A phenylalanine on one strand of the target, next to a tryptophan, is the most distinctive residue of this binding site. The target is a LytTR family DNA-binding domain-containing protein from Oenococcus oeni, and the binder is a helical minibinder of 91 residues. Every structure and effect described here is a prediction from a structural model, and none has been verified by measurement.

Target sequence: DLIMATIKDGALTLITNGQSYSTRQSLGWLLSRLNKNDFLQVHRSIIVNINSISELEPWFNHTYQLKLTNGMKVPVSCSFIKAVKKRLMM

Starting binder: SELERNARRLVSYSPRSIEKTIRDLEADNTPETRRYARLAKAALRYKRRGGSKKDMKSVIREARKISLQELFNLVAYAEDEEAKIEEEENQ

Structure prediction before any mutation:
Amino acid sequence: DLIMATIKDGALTLITNGQSYSTRQSLGWLLSRLNKNDFLQVHRSIIVNINSISELEPWFNHTYQLKLTNGMKVPVSCSFIKAVKKRLMM
Amino acid sequence: SELERNARRLVSYSPRSIEKTIRDLEADNTPETRRYARLAKAALRYKRRGGSKKDMKSVIREARKISLQELFNLVAYAEDEEAKIEEEENQ
């Protein structure tokens, strides 16, 4: 179902297979309703479905991107990289 | 438009954040990061020259040369750099 969520201009954008939706709810609100076992915050403004992650790959300046099953790539901020690697057992 | 909104987000970050982003992009020095660096440099000029319409058109022109996904990701990178600067200033 849900592949990822981002916050833009006070609006939460939800991306599923081929569809996107907007709501005025916060990222914190969304996190409180999600199954923590299935979702991972990777940036202050981005969460992803763990089951939609196909790869953690290097990006520039020793940073990383996640490649998602829908072909999207999202950045992993330095504050979250340790938790992301731990969750992905790297 | 989504491009214009993201261009305005990019120019909203401090000169320090944009400068650091440029340094990181230039250190990588691939065709892709060179394009990102040109966009970030346009954003820095916009900020340093008082926010003129001419300079914003230059930012948008450079933003059109990359995909919306690339633009989103670059904006997210600069946001992260801005957050690091804010943390340093609060210590």
């Amino acid at each position: 179902d849900l592949i990822m969520a981002t916050i833009k201009d006070g609006a939460l954008t939800l991306i599923t297979n081929g569809q996107s939706y907007s709501t005025r709810q916060s990222l914190g609100w969304l996190l409180s309703r999600l199954n923590k076992n299935d979702f991972l915050q990777v940036h202050r403004s981005i969460i992803v479905n763990i089951n939609s992650i196909s790869e953690l790959e290097p990006w520039f300046n020793h940073t990383y991107q996640l490649k998602l099953t829908n072909g999207m790539k999202v950045p992993v901020s330095c504050s979250f990289i340790k938790a992301v690697k731990k969750r992905l057992m790297m | 438009s989504e491009l214009e909104r993201n261009a305005r987000r990019l120019v909203s970050y401090s000169p320090r954040s944009i400068e650091k982003t440029i340094r990181d992009l230039e250190a990588d020095n691939t065709p892709e990061t060179r394009r990102y660096a040109r966009l970030a440099k346009a954003a820095l000029r916009y900020k340093r020259r008082g926010g003129s319409k001419k300079d914003m058109k230059s930012v948008i022109r450079e933003a059109r040369k990359i995909s919306l996904q690339e633009l989103f990701n670059l904006v997210a990178y600069a946001e992260d750099e801005e957050a690091k600067i804010e943390e340093e200033e609060n210590q």

The aromatic pair is the target's Trp59 and Phe60. The binder's fifth helix lies across them and neighbouring residues, including His43, Ile46 and Pro75, while its second helix also reaches Phe60. Each variant is built on the running best and compared with it.

## Variant 1: A76M

The binder's Ala76 rests against target His43 and hydrogen-bonds to it through the backbone. A76M is predicted to improve binding. Methionine keeps both interactions and also reaches target Ile46 and Pro75, so its flexible, nonpolar side chain seems to fill space that alanine leaves empty. Nearby, binder Glu79 gains a hydrogen bond to target Ser45. A76M is carried forward.

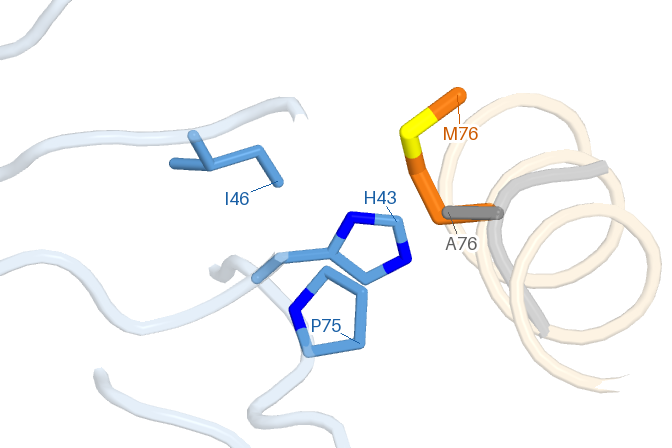
A76M beside target His43, Ile46 and Pro75, with the old side chain gray, the new one orange and target residues blue. Here and below, any dashes link polar atoms that lie close in one sampled model; the text goes by what most predictions agree on, which may be fewer bonds.

## Variant 2: K20T+D28E+L74M+D80E

The binder's Lys20 and Leu74 graze target Asn61 and Trp59, respectively, while Asp28 lies against target Phe60 and Asp80 against Ser77. With these substitutions, the complex is expected to form much less readily. Thr20 has no lasting target contact, but the other three keep their partners, so the contacts do not explain the loss.

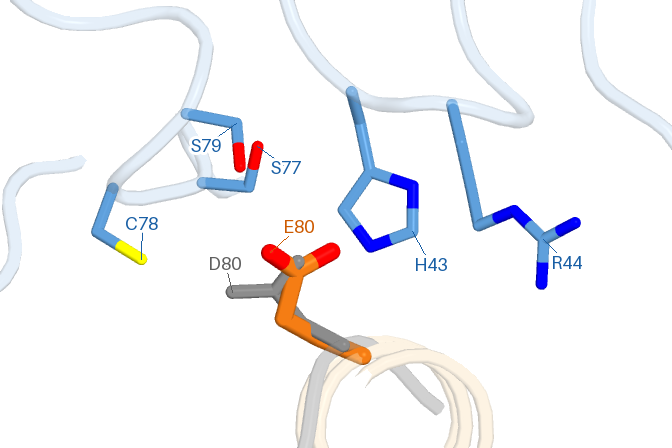
D80E with target His43, Arg44, Ser77, Cys78 and Ser79.

## Variant 3: N6L

Asn6, in the binder's first helix, makes no persistent contact with the target. The N6L variant is predicted to be about as good a binder as the running best. Leucine is equally out of reach, which probably leaves its hydrophobic side chain nothing to contribute. Asn6 stays.

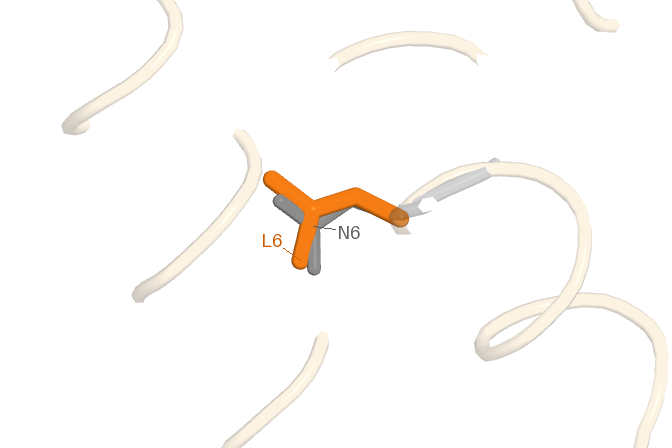
N6L, with no target residue close enough to draw.

## Variant 4: L74N

The binder's Leu74 only brushes target Trp59. L74N weakens modelled binding. Asparagine loses even that touch. It is polar and a poorer helix former than leucine, so the cost may lie partly in the stability of the fifth helix.

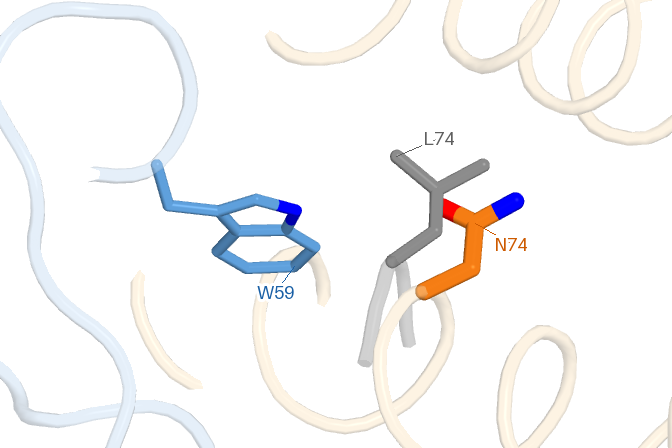
L74N near target Trp59.

## Variant 5: Q69W

The binder's Gln69 lies against target Lys73 and hydrogen-bonds to its backbone. Q69W is expected to make little difference to binding. Tryptophan gives up those contacts and settles on target Met72, so nonpolar packing may roughly repay the lost hydrogen bond. Gln69 is kept.

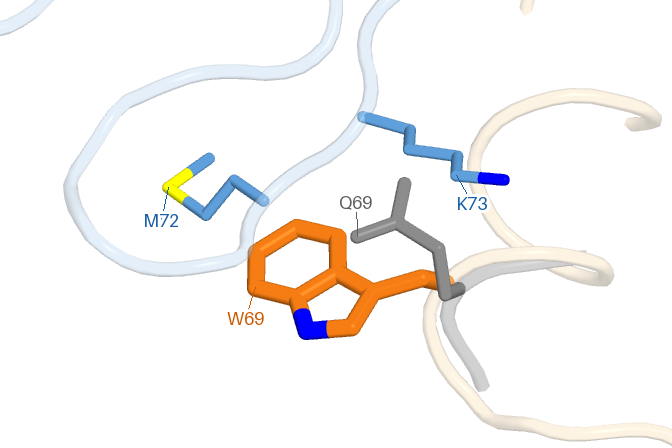
Q69W with target Met72 and Lys73.

## Variant 6: K54R

Lys54, in the binder's fourth helix, has no regular partner on the target. After K54R, the complex is predicted to form about as readily. Arginine preserves the charge and likewise finds no partner, which would account for the indifference. The substitution is dropped.

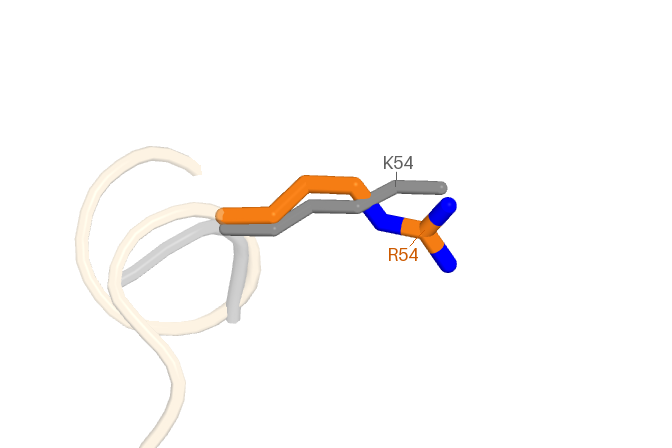
K54R, with no target residue within drawing range.

## Variant 7: F72W

The binder's Phe72 sits against target Ile46. The F72W variant is modelled as a better binder than the running best. Tryptophan retains Ile46 and adds target Met4, Thr6, Val74 and Pro75. Its larger ring system appears to cover this mostly nonpolar patch more fully, outweighing a lost salt bridge between binder Glu2 and target Lys8. F72W is carried forward.

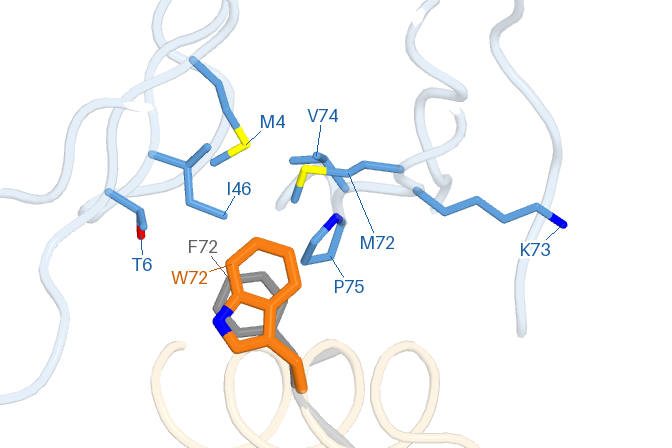
F72W among target Met4, Thr6, Ile46, Met72, Lys73, Val74 and Pro75.

## Variant 8: N73A

The binder's Asn73 touches target Trp59 and Pro75, and hydrogen-bonds to target Gln65 and the backbone of Lys73. N73A leaves predicted binding essentially unchanged. Alanine keeps the packing but neither hydrogen bond. Those bonds may add little overall, since polar groups must shed water to form them. Asn73 remains.

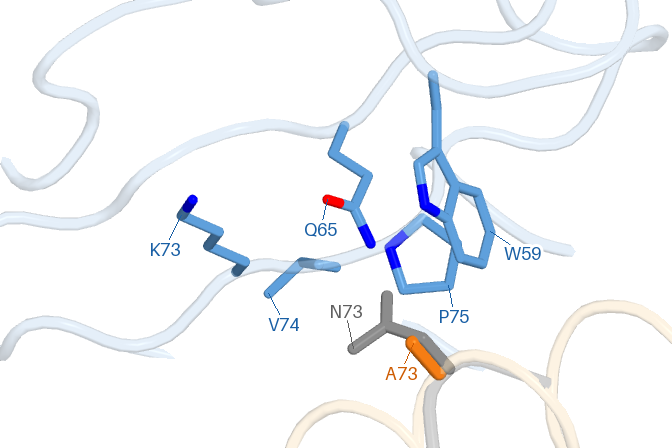
N73A with target Trp59, Gln65, Lys73, Val74 and Pro75.

## Variant 9: K20L+D28V+W72N+D80E

The binder's Trp72 covers the patch around target Ile46, and Asp28 meets target Phe60. Binder Lys20 skims target Asn61, as Asp80 does His43, Ser77 and Cys78. This combination is predicted to impair binding severely. The model cannot place the binder reliably, so new contacts are unknown. Replacing the broad tryptophan with a small polar residue is a plausible cause, though it is not tested alone.

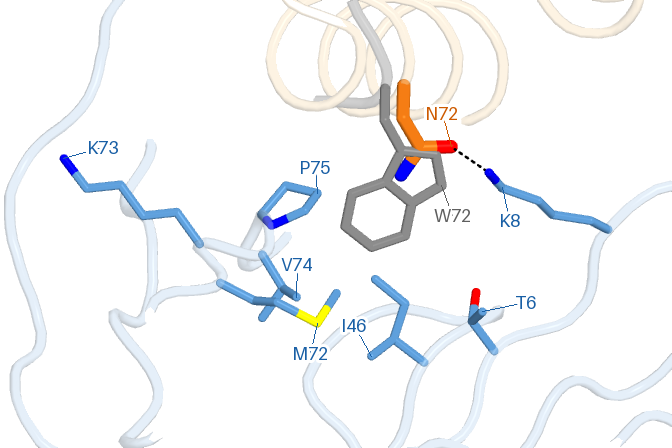
W72N with target Thr6, Lys8, Ile46, Met72, Lys73, Val74 and Pro75.

## Variant 10: R9K

The binder's Arg9 hydrogen-bonds to the backbone of target Ile7. If the binder undergoes R9K, its complex is expected to form about as readily. Lysine loses that bond and only grazes target Asp9, suggesting that the bond is dispensable. Arg9 stays in the running best.

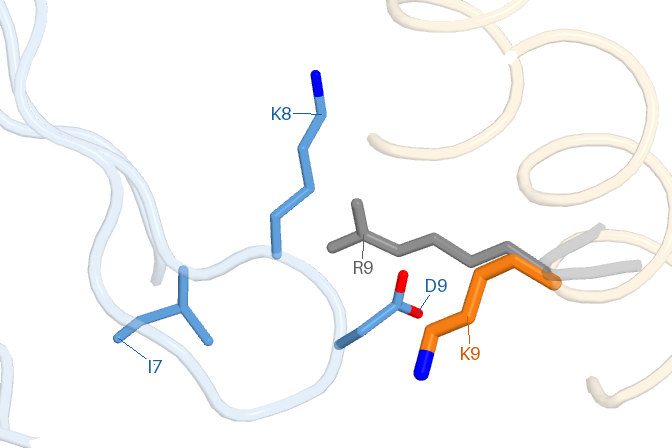
R9K beside target Ile7, Lys8 and Asp9.

## Variant 11: Q69N

The binder's Gln69 now touches target Met72 and Lys73, and still hydrogen-bonds to the latter's backbone. The Q69N variant is predicted to bind better than the running best. Asparagine holds Lys73 in the same way, while binder Trp72 picks up target Met72 and binder Glu2 regains its salt bridge to target Lys8. The shorter amide may make the same bond with less flexibility to lose, and leave room for the tryptophan. Q69N is carried forward.

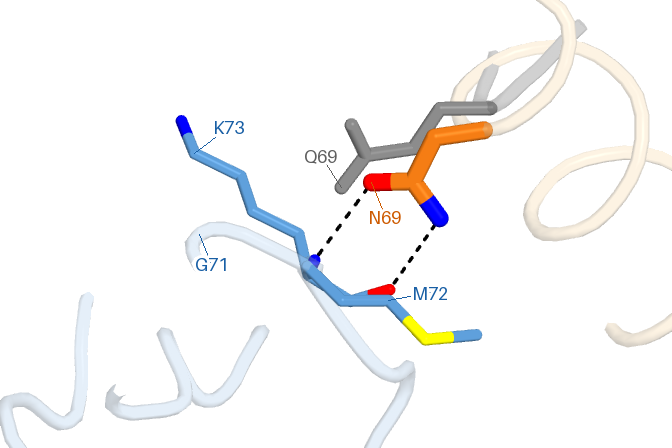
Q69N with target Gly71, Met72 and Lys73.

## Variant 12: M76R

The binder's Met76 nestles against target His43, Ile46 and Pro75, with a backbone hydrogen bond to His43. M76R greatly weakens computed binding. Arginine keeps that bond and reaches Ile46 and Pro75, but no longer packs against His43. Binder Asn73 also loses its contacts with target Gln65 and Pro75. The likely problem is a bulky charged group forced into largely nonpolar surroundings.

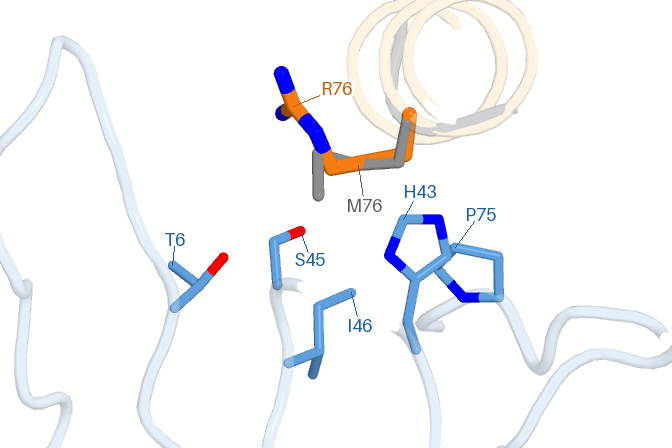
M76R with target Thr6, His43, Ser45, Ile46 and Pro75.

## Variant 13: E2N+N69H+M76F+E79K

The binder's Glu2 pairs with target Lys8, Asn69 bonds to the target's Lys73 backbone, Met76 fills the space by target His43, and Glu79 hydrogen-bonds to target Ser45. Together, these substitutions are expected to impair binding greatly. No dependable arrangement of the complex emerges. Lys79 could be repelled by target Arg44, or the rigid Phe76 could fit poorly, but the effects cannot be separated.

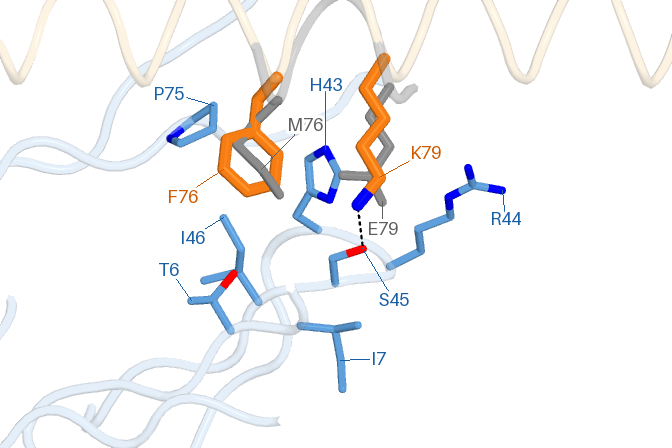
M76F and E79K with target Thr6, Ile7, His43, Arg44, Ser45, Ile46 and Pro75.

## Variant 14: L25A+Y36F+D80E+E87P

The binder's Leu25 leans on target Phe60, and Glu87 forms a salt bridge with target Arg44. Binder Tyr36 lightly touches target Trp59, as Asp80 does His43, Arg44 and Ser77. With this set, the complex is predicted to form far less readily. Phe36 packs against both target aromatics and Glu80 against Ser77, but Ala25 scarcely reaches Phe60 and Pro87 loses the salt bridge. Binder Met76 and Glu79 also lose their hydrogen bonds. Proline may distort the fifth helix, although any of the substitutions could contribute.

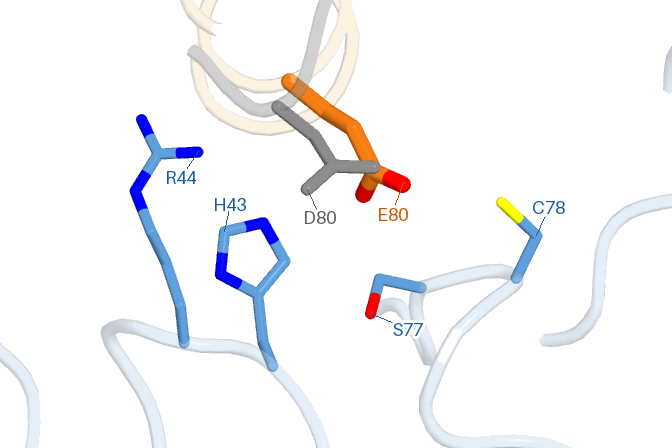
D80E with target His43, Arg44, Ser77 and Cys78.

## Variant 15: L25E+Y77L+E79K+A83V

The binder's Leu25 touches target Phe60, while Tyr77 lies against Trp59 and Phe60 and hydrogen-bonds to target Asn61. Binder Glu79 bonds to target Ser45, and Ala83 meets target Arg44. This variant is modelled as a far worse binder than the running best. Its position on the target is too uncertain to assign contacts. Poorer packing around Phe60 and a positive charge near Arg44 are both possible reasons.

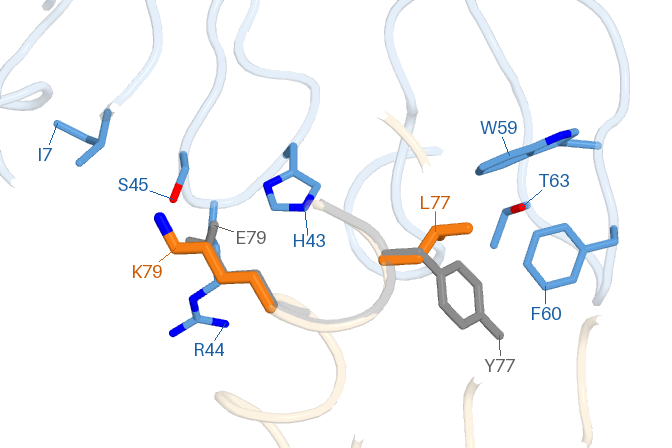
Y77L and E79K, laid onto the earlier design's pose, with target Ile7, His43, Arg44, Ser45, Trp59, Phe60 and Thr63.

## Variant 16: R9Y+L25V+A27K+N73Q

The binder's Arg9 bonds to the target's Ile7 backbone, Leu25 rests on target Phe60, and Ala27 has no stable contact. Binder Asn73 touches target Trp59 and Pro75 and bonds to Gln65 and the Lys73 backbone. The combination strengthens predicted binding.

Tyr9 lies along target Lys8 and Asp9, hydrogen-bonding to Asp9. Val25 keeps Phe60, and Lys27 reaches target Asn61. Gln73 trades the backbone bond for packing against target Lys73 and keeps its other partners. Elsewhere, binder Asp28 gains a bond to the Asn61 backbone, while binder Asp24 and Glu2 lose target contacts. The benefit may come from a better fit at the margins of the interface, but no single substitution can be credited. All four are carried forward.

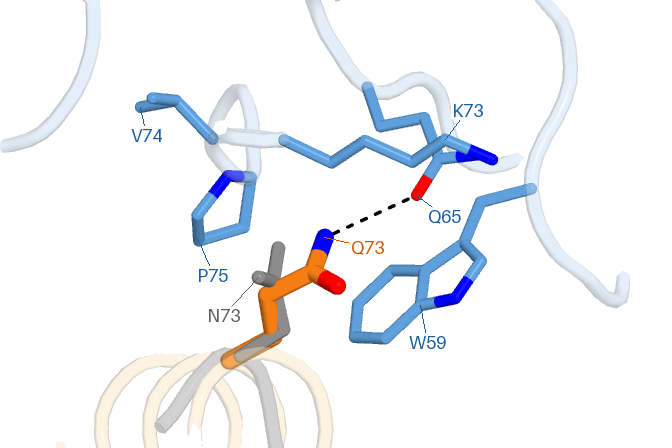
N73Q with target Trp59, Gln65, Lys73, Val74 and Pro75.

## Variant 17: K27N+D28Y+N69T+D80T

The binder's Lys27 touches target Asn61, and Asp28 bonds to that residue's backbone while meeting Phe60. Binder Asn69 bonds to the target's Lys73 backbone, and Asp80 to target Ser77. These substitutions are predicted to impair binding severely. The model finds no trustworthy placement for the binder. Disturbing several hydrogen bonds at once may be responsible, as may crowding by Tyr28.

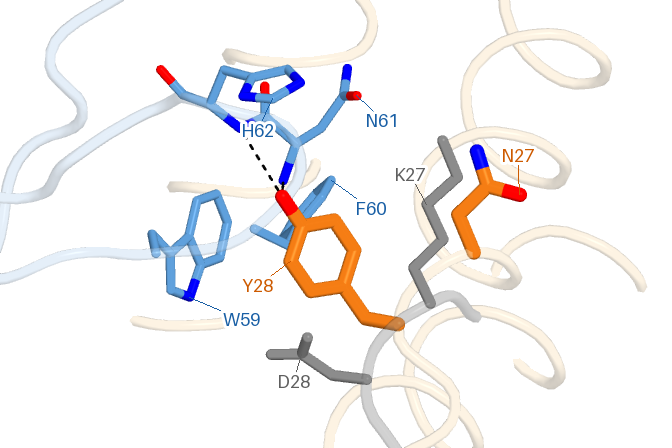
D28Y and K27N with target Trp59, Phe60, Asn61 and His62.

## What the target wants

The best design overall is variant 16, carrying R9Y+L25V+A27K+Q69N+F72W+N73Q+A76M. It is predicted to bind far better than the starting binder, and its interface is modelled with confidence.

Final binder: SELERNARYLVSYSPRSIEKTIRDVEKDNTPETRRYARLAKAALRYKRRGGSKKDMKSVIREARKISLNELWQLVMYAEDEEAKIEEEENQ

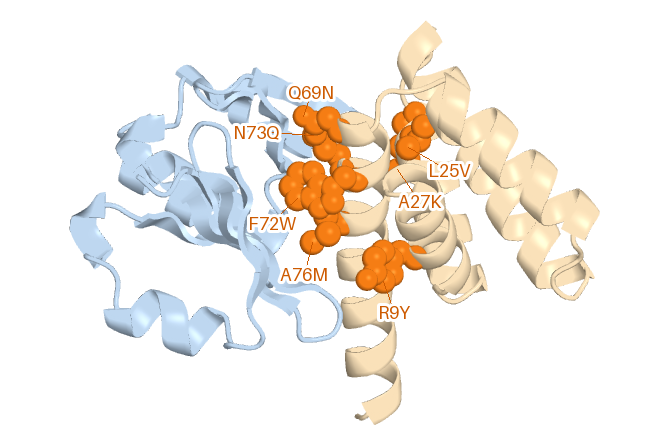
The whole final complex, with the target pale blue, the binder pale orange and side chains that differ from the start as orange spheres.

The predictions favor a fifth helix that covers the nonpolar surface around target Ile46 and Pro75, using a large aromatic, tryptophan, at binder position 72 and a flexible, uncharged methionine at 76. They also prefer a short amide at binder position 69, bonded to the target's Lys73 backbone, and leucine over asparagine at 74. Binder position 73 tolerates losing its hydrogen bonds, while the substitutions tried at 6 and 54 make little difference.

Other preferences rest only on combined substitutions. In the best model, binder Val25, Asp28 and Tyr77 surround target Phe60, and binder Tyr9 engages target Asp9. Binder Glu79 pairs with target Lys8 and Arg44, suggesting that an acidic side chain suits that position, and binder Asp80 bonds to target Ser77.

The predictions argue most directly against arginine at binder position 76 and asparagine at 74. They also counsel caution over lysine at 79, proline in the fifth helix and any replacement of Asp28 or Asp80: every variant containing one of these is computed to bind far worse, though none isolates it.